The site on this bacterial T9SS C-terminal target domain-containing protein posed a mixed chemical problem: exposed aromatic rings lay among acidic and basic side chains, so a binder had to cover nonpolar surface while accommodating charge. The starting design was a 65-residue minibinder that met the site with two helices. Every structure and binding outcome reported here came from prediction, not measurement.

Target sequence: MKYLAIFLFLILTKFTFAQQVQNIDTISIDEYKMESIYLPPVLNEISTLEYEKEDQSMASFWGLNDSDSKPEIYRFNAKTGEIINTIFISNAPNIDWEEISSDDHRIYFADFGNNLGKRKDLAIYFIEKTNIDYSKSYQQLKAEKIEFYYPEQETFQFKNMTTNWDAEAFFVCDNQLHIFTKEWSNLATTHYIIPIDTAKKHAAKKVETFKTNYAVTAAFIDTDKNSPTKGIYLLGYTKEALAFISWFDLPEDNNQLFFTSQVKKISLPLGFTTQLGQLEGISVLPTENKVCFSGEEFKYKDFYAKQVVHCINNFTN

Starting design: MMTIEELREEFKKQVKLTVEIFDDLIKNNDDSGYSKEEYKDQLKRQIEAMKKYFDQKIELRKKRQ

Backbone model:
Amino acid sequence: MKYLAIFLFLILTKFTFAQQVQNIDTISIDEYKMESIYLPPVLNEISTLEYEKEDQSMASFWGLNDSDSKPEIYRFNAKTGEIINTIFISNAPNIDWEEISSDDHRIYFADFGNNLGKRKDLAIYFIEKTNIDYSKSYQQLKAEKIEFYYPEQETFQFKNMTTNWDAEAFFVCDNQLHIFTKEWSNLATTHYIIPIDTAKKHAAKKVETFKTNYAVTAAFIDTDKNSPTKGIYLLGYTKEALAFISWFDLPEDNNQLFFTSQVKKISLPLGFTTQLGQLEGISVLPTENKVCFSGEEFKYKDFYAKQVVHCINNFTN
Amino acid sequence: MMTIEELREEFKKQVKLTVEIFDDLIKNNDDSGYSKEEYKDQLKRQIEAMKKYFDQKIELRKKRQ
């Protein structure tokens, strides 16, 4: 008994040390000036940020609100918070919309929030960017629908914050959708992939699991290898409300593994959600060399934190 | 960058806010599914996490002075 316990300590210590030395650099937020902008009340439950790549006339983000909100996505000025464009999606009810991602041609928005693990109607929608009229403050579009399920999920009756089949984070990369679970019990994220194909309901493919030591609430990718903000970003917070950004260097082309021991990683503690807001969106402003993250409205007696976007100078270089 | 005094003030503000929120949660005995003891335990964990975080930042500032 004693010799087995001692032997296990030596093995675990050696393995853990090797991974920590190769994998992750923890840095301090103190070295980065934070600038904050406040958003209008229509974004009080903002759940995502997605950098607008097509209209470079001003820095802007796409955002949306989570469950029970209008089925609308909003473009807003990244410096002022002013709403510039609103797109009503006439055929995609907001059951539990969580995140936006985009590629060169499409904007994707996910309806896959599953806090109780009961849903069998998980979907990611998209619209074509060529159908967006940027000159209109308000417009109506229809979306295409991509349906999926988790083949490993055998139980659909969970209590709040106990399921592994909730997700708030995804992005599009290499013509695939990459989903990152919110796992409160494991403090980890599991990376799933589905194809961009409207013709059938897809079994999500489990790729890897990563111990974030917090619950993931947002993800973002900048795939431009010439961008100063290139990389993979995860955002979330602990049960004690300490928020983090995790950054990961880009994989080789067509590599589906993002979080292996060989990938360069940065961990950035941000502070508490009572300081910053409940953080649920992450993106970048590449031309301004900034990383940005959003917090929902929080009201308590005389304390009022407006819906907000915080930006810091890039920490990944 | 915050000074040591600004960090102490921020810590006090965050503790005060957190205590007030949890005190109301405990007093209102809402239908959240959590007991008063569970709320008290969570409050203790959050205060301890805040103290650890701010103490580490203050120590770094002292080394720079």

Each mutant changed only the binder and was compared with the current lead, initially the starting design.

## Mutant 1

Met50, in the second helix, packed against target Phe272. Evaluation of Met50→Gln suggested much poorer binding, and the change was dropped. No reliable pose emerged. In these surroundings, a polar amide may have covered the ring less well than methionine.

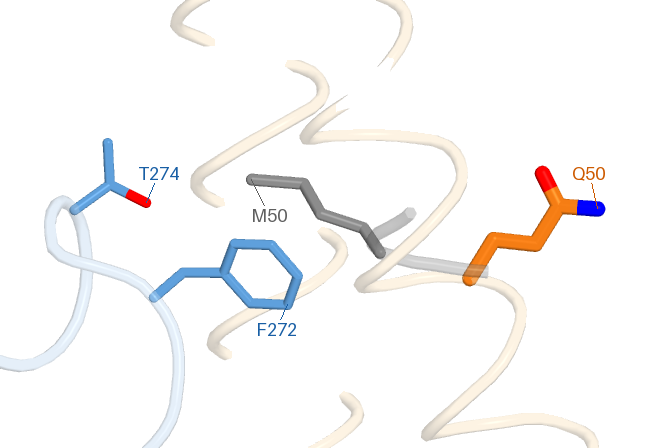
Met50→Gln laid onto the earlier pose near target Phe272 and Thr274, with the old side chain gray, the new one orange and target residues blue. Dashes in these pictures mark polar contacts in a single prediction; a bond that most other predictions lack is treated as absent in the text.

## Mutant 2

The change was Arg61→Thr, at a second-helix residue that formed a salt bridge with target Asp30. The predicted hold was far looser, and the lead stood. Short, neutral threonine made no stable contact, and the bridge from binder Asp24 to target Lys301 also vanished. Losing both ion pairs probably explained the decline.

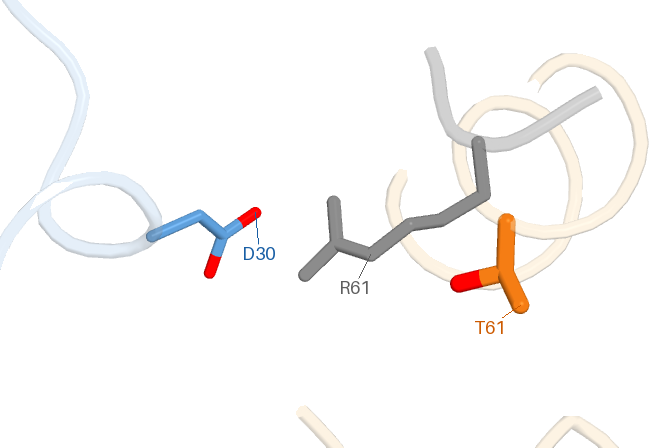
Arg61→Thr beside target Asp30.

## Mutant 3

When Met50→His was applied at the contact with target Phe272, binding was expected to weaken sharply, and methionine stayed. Histidine still met the ring, but the pose shifted. Binder Glu10 and Phe54 gained packing, while Ile21 lost target Phe298 and Ala49 lost Phe272. The rigid imidazole perhaps fitted only by displacing the binder.

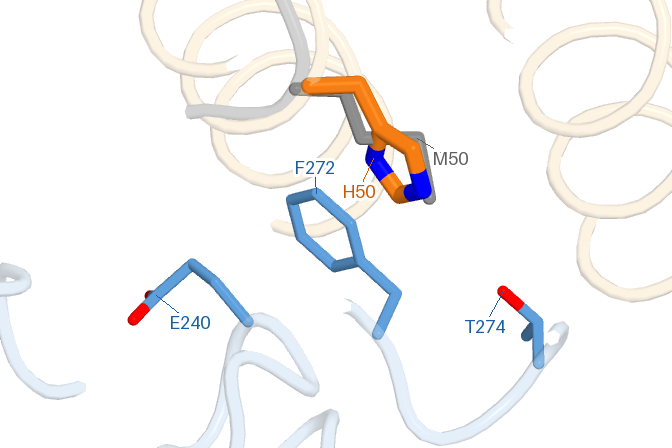
Met50→His near target Glu240, Phe272 and Thr274, with the old binder laid onto the new pose.

## Mutant 4

Glu20, in the first helix, packed on target Tyr300 and shared a backbone hydrogen bond with it. The modelled complex bearing Glu20→Asp was about as tight as the lead's, and the change was not kept. Aspartate retained the bond but lost the packing, which apparently mattered little.

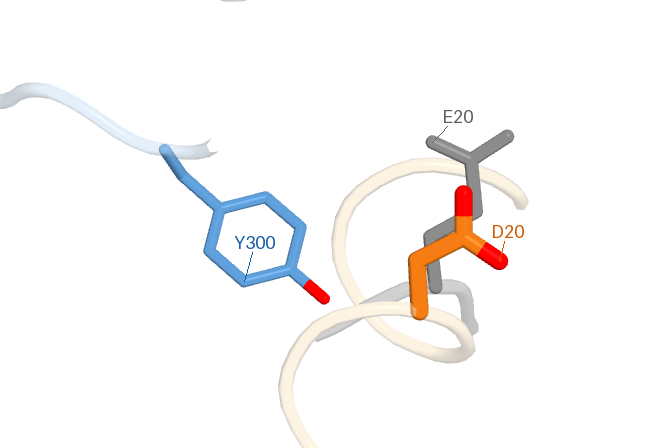
Glu20→Asp beside target Tyr300.

## Mutant 5

Arg45, in the second helix, packed against target Glu240 and formed a salt bridge with it. Predictions for Arg45→Glu indicated far poorer binding, so arginine remained. The mutant had no dependable pose, plausibly because two carboxylates now repelled each other.

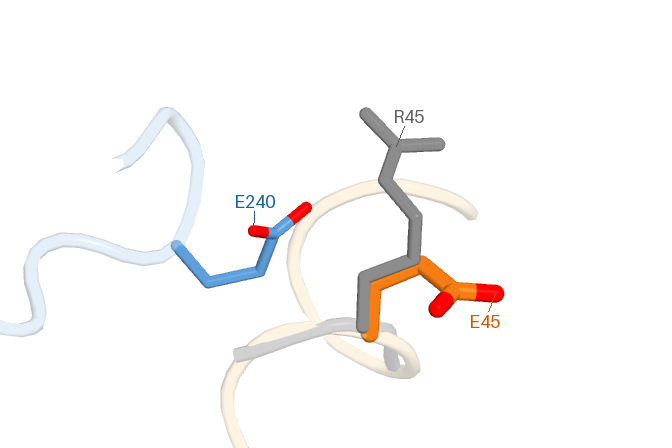
Arg45→Glu laid onto the earlier pose near target Glu240.

## Mutant 6

The change was Glu10→His, at a first-helix residue that only grazed target Gln275. The computed hold was much looser, and the mutant was discarded. It could not be placed with confidence, which so marginal a contact did not explain.

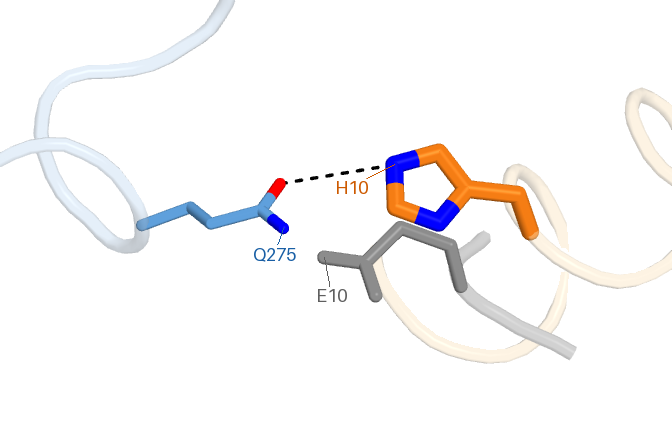
Glu10→His near target Gln275.

## Mutant 7

Ala49, in the second helix, lay against target Glu240 and Phe272. With Ala49→Ser, binding was expected to strengthen, and this mutant became the current lead. Serine kept both contacts. A small hydroxyl may have suited this border between acid and ring, although no new hydrogen bond appeared.

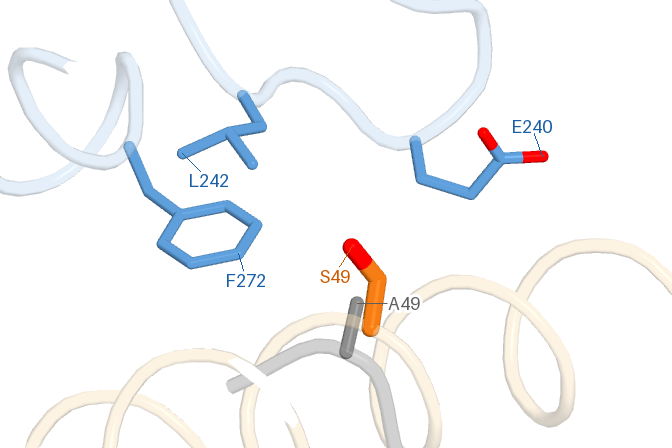
Ala49→Ser among target Glu240, Leu242 and Phe272.

## Mutant 8

Leu17→Ala, Tyr34→Lys and Gln46→Arg were combined. First-helix Leu17 had packed on target Thr274, Tyr300 and Phe303, loop residue Tyr34 had brushed Met161, and second-helix Gln46 had rested on Glu240. The predicted complex was about as tight as the lead's, and none was kept.

Ala17 only skimmed Phe303, Lys34 made no lasting contact, and Arg46 packed on Glu240 without a salt bridge. The pose shifted, breaking hydrogen bonds from binder Gln14 and Glu20. Individual gains and losses could not be separated.

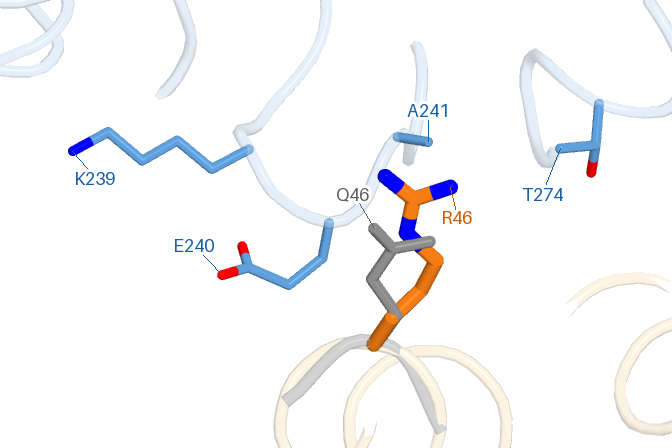
Gln46→Arg near target Lys239, Glu240, Ala241 and Thr274.

## Mutant 9

Glu10→Asp shortened the side chain at the fringe of target Gln275. Evaluation suggested much poorer binding, and the lead stood. Asp10 still grazed Gln275, but binder Gln14 moved its hydrogen bond from target Thr274 to Gln275, and both Gln14 and Leu17 stopped packing on Thr274. Since histidine also fared badly, glutamate may have helped indirectly; its own contact offered no explanation.

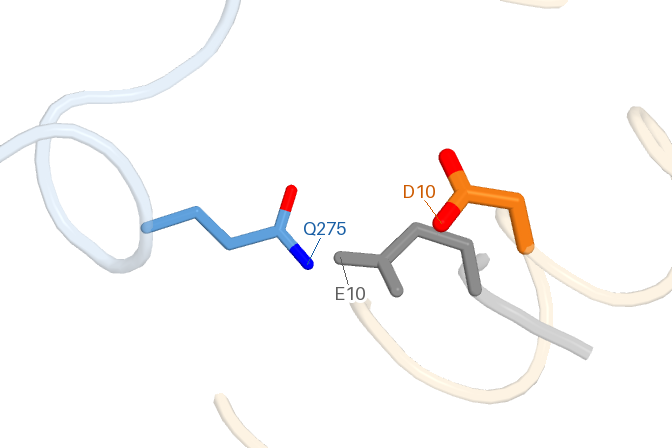
Glu10→Asp near target Gln275.

## Mutant 10

The change was Lys57→Arg, at a second-helix salt bridge to target Asp30. The predicted hold was tighter, giving a new current lead. The bridge persisted as the pose shifted: binder Met1 reached target Glu31, Leu25 packed on Tyr300, and Tyr53 hydrogen-bonded to the Pro269 backbone. Binder Gln14 and Leu17 left Thr274, so those contacts seemed dispensable. The longer, forked arginine may have held the carboxylate while allowing better seating.

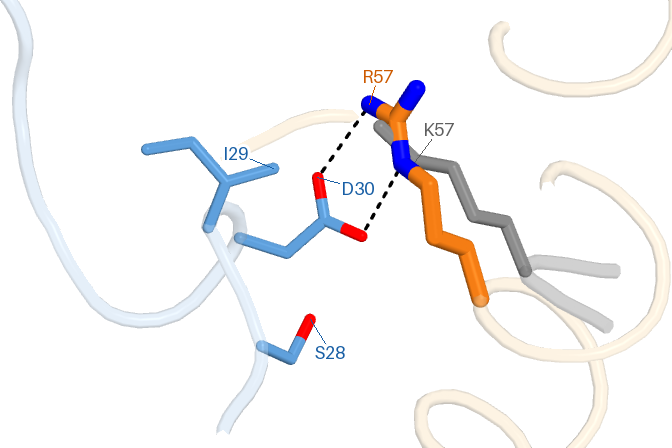
Lys57→Arg near target Ser28, Ile29 and Asp30.

## Mutant 11

First-helix Gln14 packed on target Gln275, loop residue Asn29 had no stable contact, and Gln46 lay on Glu240. When Gln14→Leu, Asn29→Gly and Gln46→Met were applied together, binding was expected to stay about the same, and the set was not kept. Leu14 added target Phe272, Gly29 remained uninvolved, Met46 retained Glu240, and binder Glu20 gained Phe303. The extra packing brought no evident benefit.

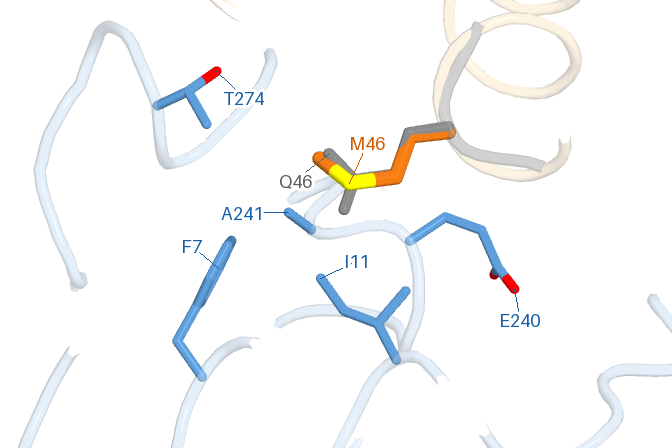
Gln46→Met near target Ile11, Glu240 and Ala241, with the old binder laid onto the new pose.

## Mutant 12

Tyr53, in the second helix, packed on target Leu242, Pro269, Gly271 and Phe272 and hydrogen-bonded to the backbones of Pro269 and Gly271. The complex bearing Tyr53→Ser was predicted to be far looser, and tyrosine stayed. No credible pose remained. Serine presumably could neither fill the space nor bring its hydroxyl to the target backbone.

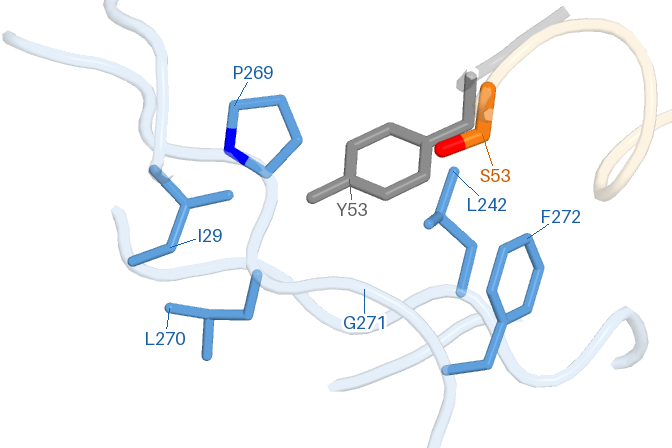
Tyr53→Ser among target Leu242, Pro269, Gly271 and Phe272.

## Mutant 13

Ser49 sat against target Glu240 and Phe272. Modelling Ser49→Glu suggested poorer binding, so serine was retained. Glutamate kept both contacts and reached Leu242, while binder Arg64 lost its packing on target Glu31. A larger, acidic side chain beside Glu240 and nonpolar residues probably cost more than the added contact returned.

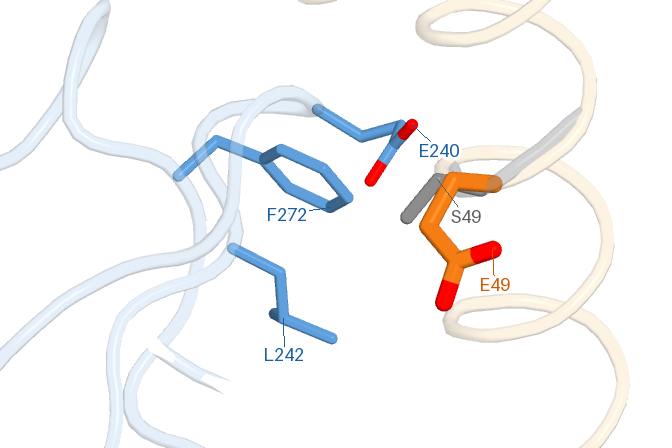
Ser49→Glu among target Glu240, Leu242 and Phe272.

## Mutant 14

The change was Gln14→Leu alone, at the contact with target Gln275. The computed hold was neither tighter nor looser, and the lead stood. Leucine again packed on both Gln275 and Phe272, while binder Arg64 slipped off target Glu31. Extra cover for the ring was apparently insufficient by itself.

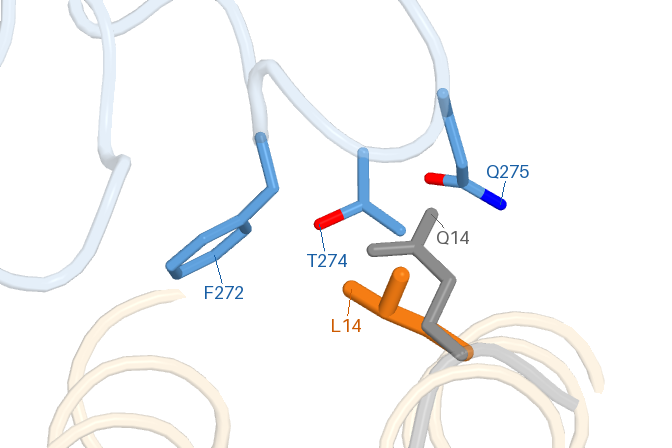
Gln14→Leu near target Phe272, Thr274 and Gln275.

## Mutant 15

Gln14 touched target Gln275, Met50 packed on Phe272, and second-helix Phe54 had no consistent contact. When Gln14→Leu, Met50→Gln and Phe54→Tyr were applied, binding was expected to strengthen, and all three entered the current lead.

In a shifted pose, Leu14 packed on target Phe272, Thr274 and Gln275, Gln50 lay on Phe272, and Tyr54 brushed Gln275. Binder Leu17 regained Thr274, and Glu20 met Phe303. Leucine may have supplied the nonpolar cover that made glutamine acceptable at position 50. No single change could be credited: Leu14 alone had been neutral, Gln50 had been very unfavorable in the starting design, and Tyr54 was never tested alone.

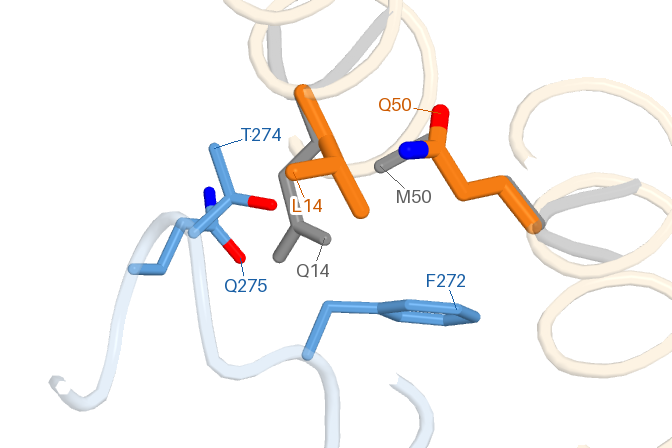
Gln14→Leu and Met50→Gln near target Phe272, Thr274 and Gln275, with the old binder laid onto the new pose.

## Mutant 16

Arg45 now hydrogen-bonded to the backbone of target Thr13. The modelled complex bearing Arg45→Ser was essentially as tight as the lead's, and the change was not kept. Serine packed on target Glu240, and binder Met1 gained Asp30. Positive charge thus seemed unnecessary in this pose, suggesting that the earlier glutamate had suffered mainly from repulsion.

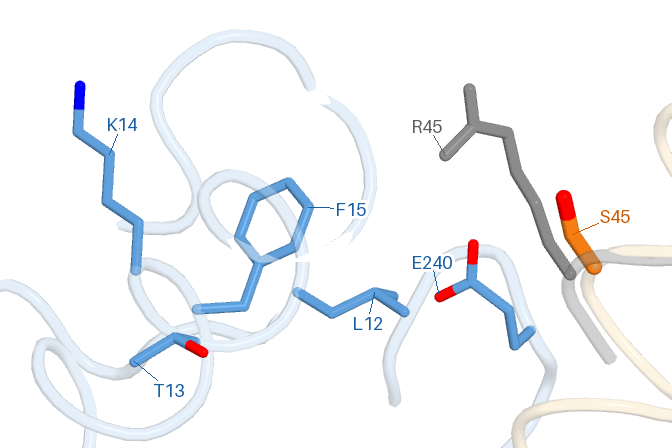
Arg45→Ser near target Thr13, Lys14 and Glu240.

## Final design and site preferences

The best design was mutant 15, carrying Gln14→Leu, Ala49→Ser, Met50→Gln, Phe54→Tyr and Lys57→Arg. Its interface was modelled with confidence, and its predicted binding was far better than that of the starting design.

Final sequence: MMTIEELREEFKKLVKLTVEIFDDLIKNNDDSGYSKEEYKDQLKRQIESQKKYYDQRIELRKKRQ

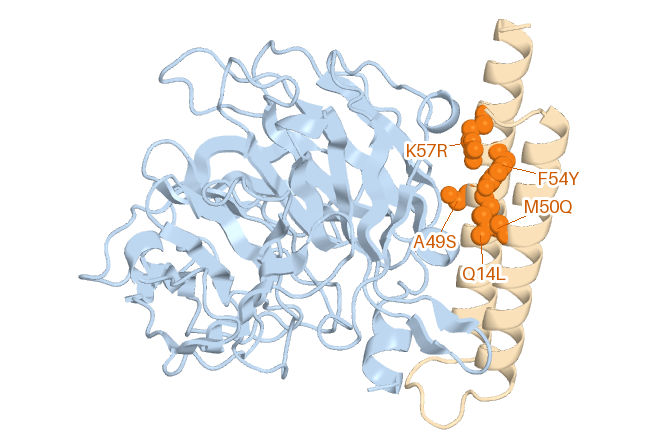
The whole final complex, with the target pale blue, the binder pale orange and side chains that differ from the start as orange spheres.

The predictions favored an interface centered on target Phe272, with binder Tyr53 providing a large ring and a hydroxyl that reached the neighboring backbone. Position 49 did best with small, neutral serine. Position 50 suited methionine, or glutamine when accompanied by Leu14 and Tyr54. Opposite target Asp30, arginine was preferred to lysine at 57. Binder Leu17, Ile21 and Leu25 covered target Phe303 and Tyr300, while Asp24 paired with Lys301 and Arg64 with Glu31, although none was varied alone.

The predictions disfavored acids at binder positions 45 and 49 near target Glu240, serine at 53 and histidine at 50. They also favored keeping Glu10 and Arg61, although neither was a steady contact in the final model.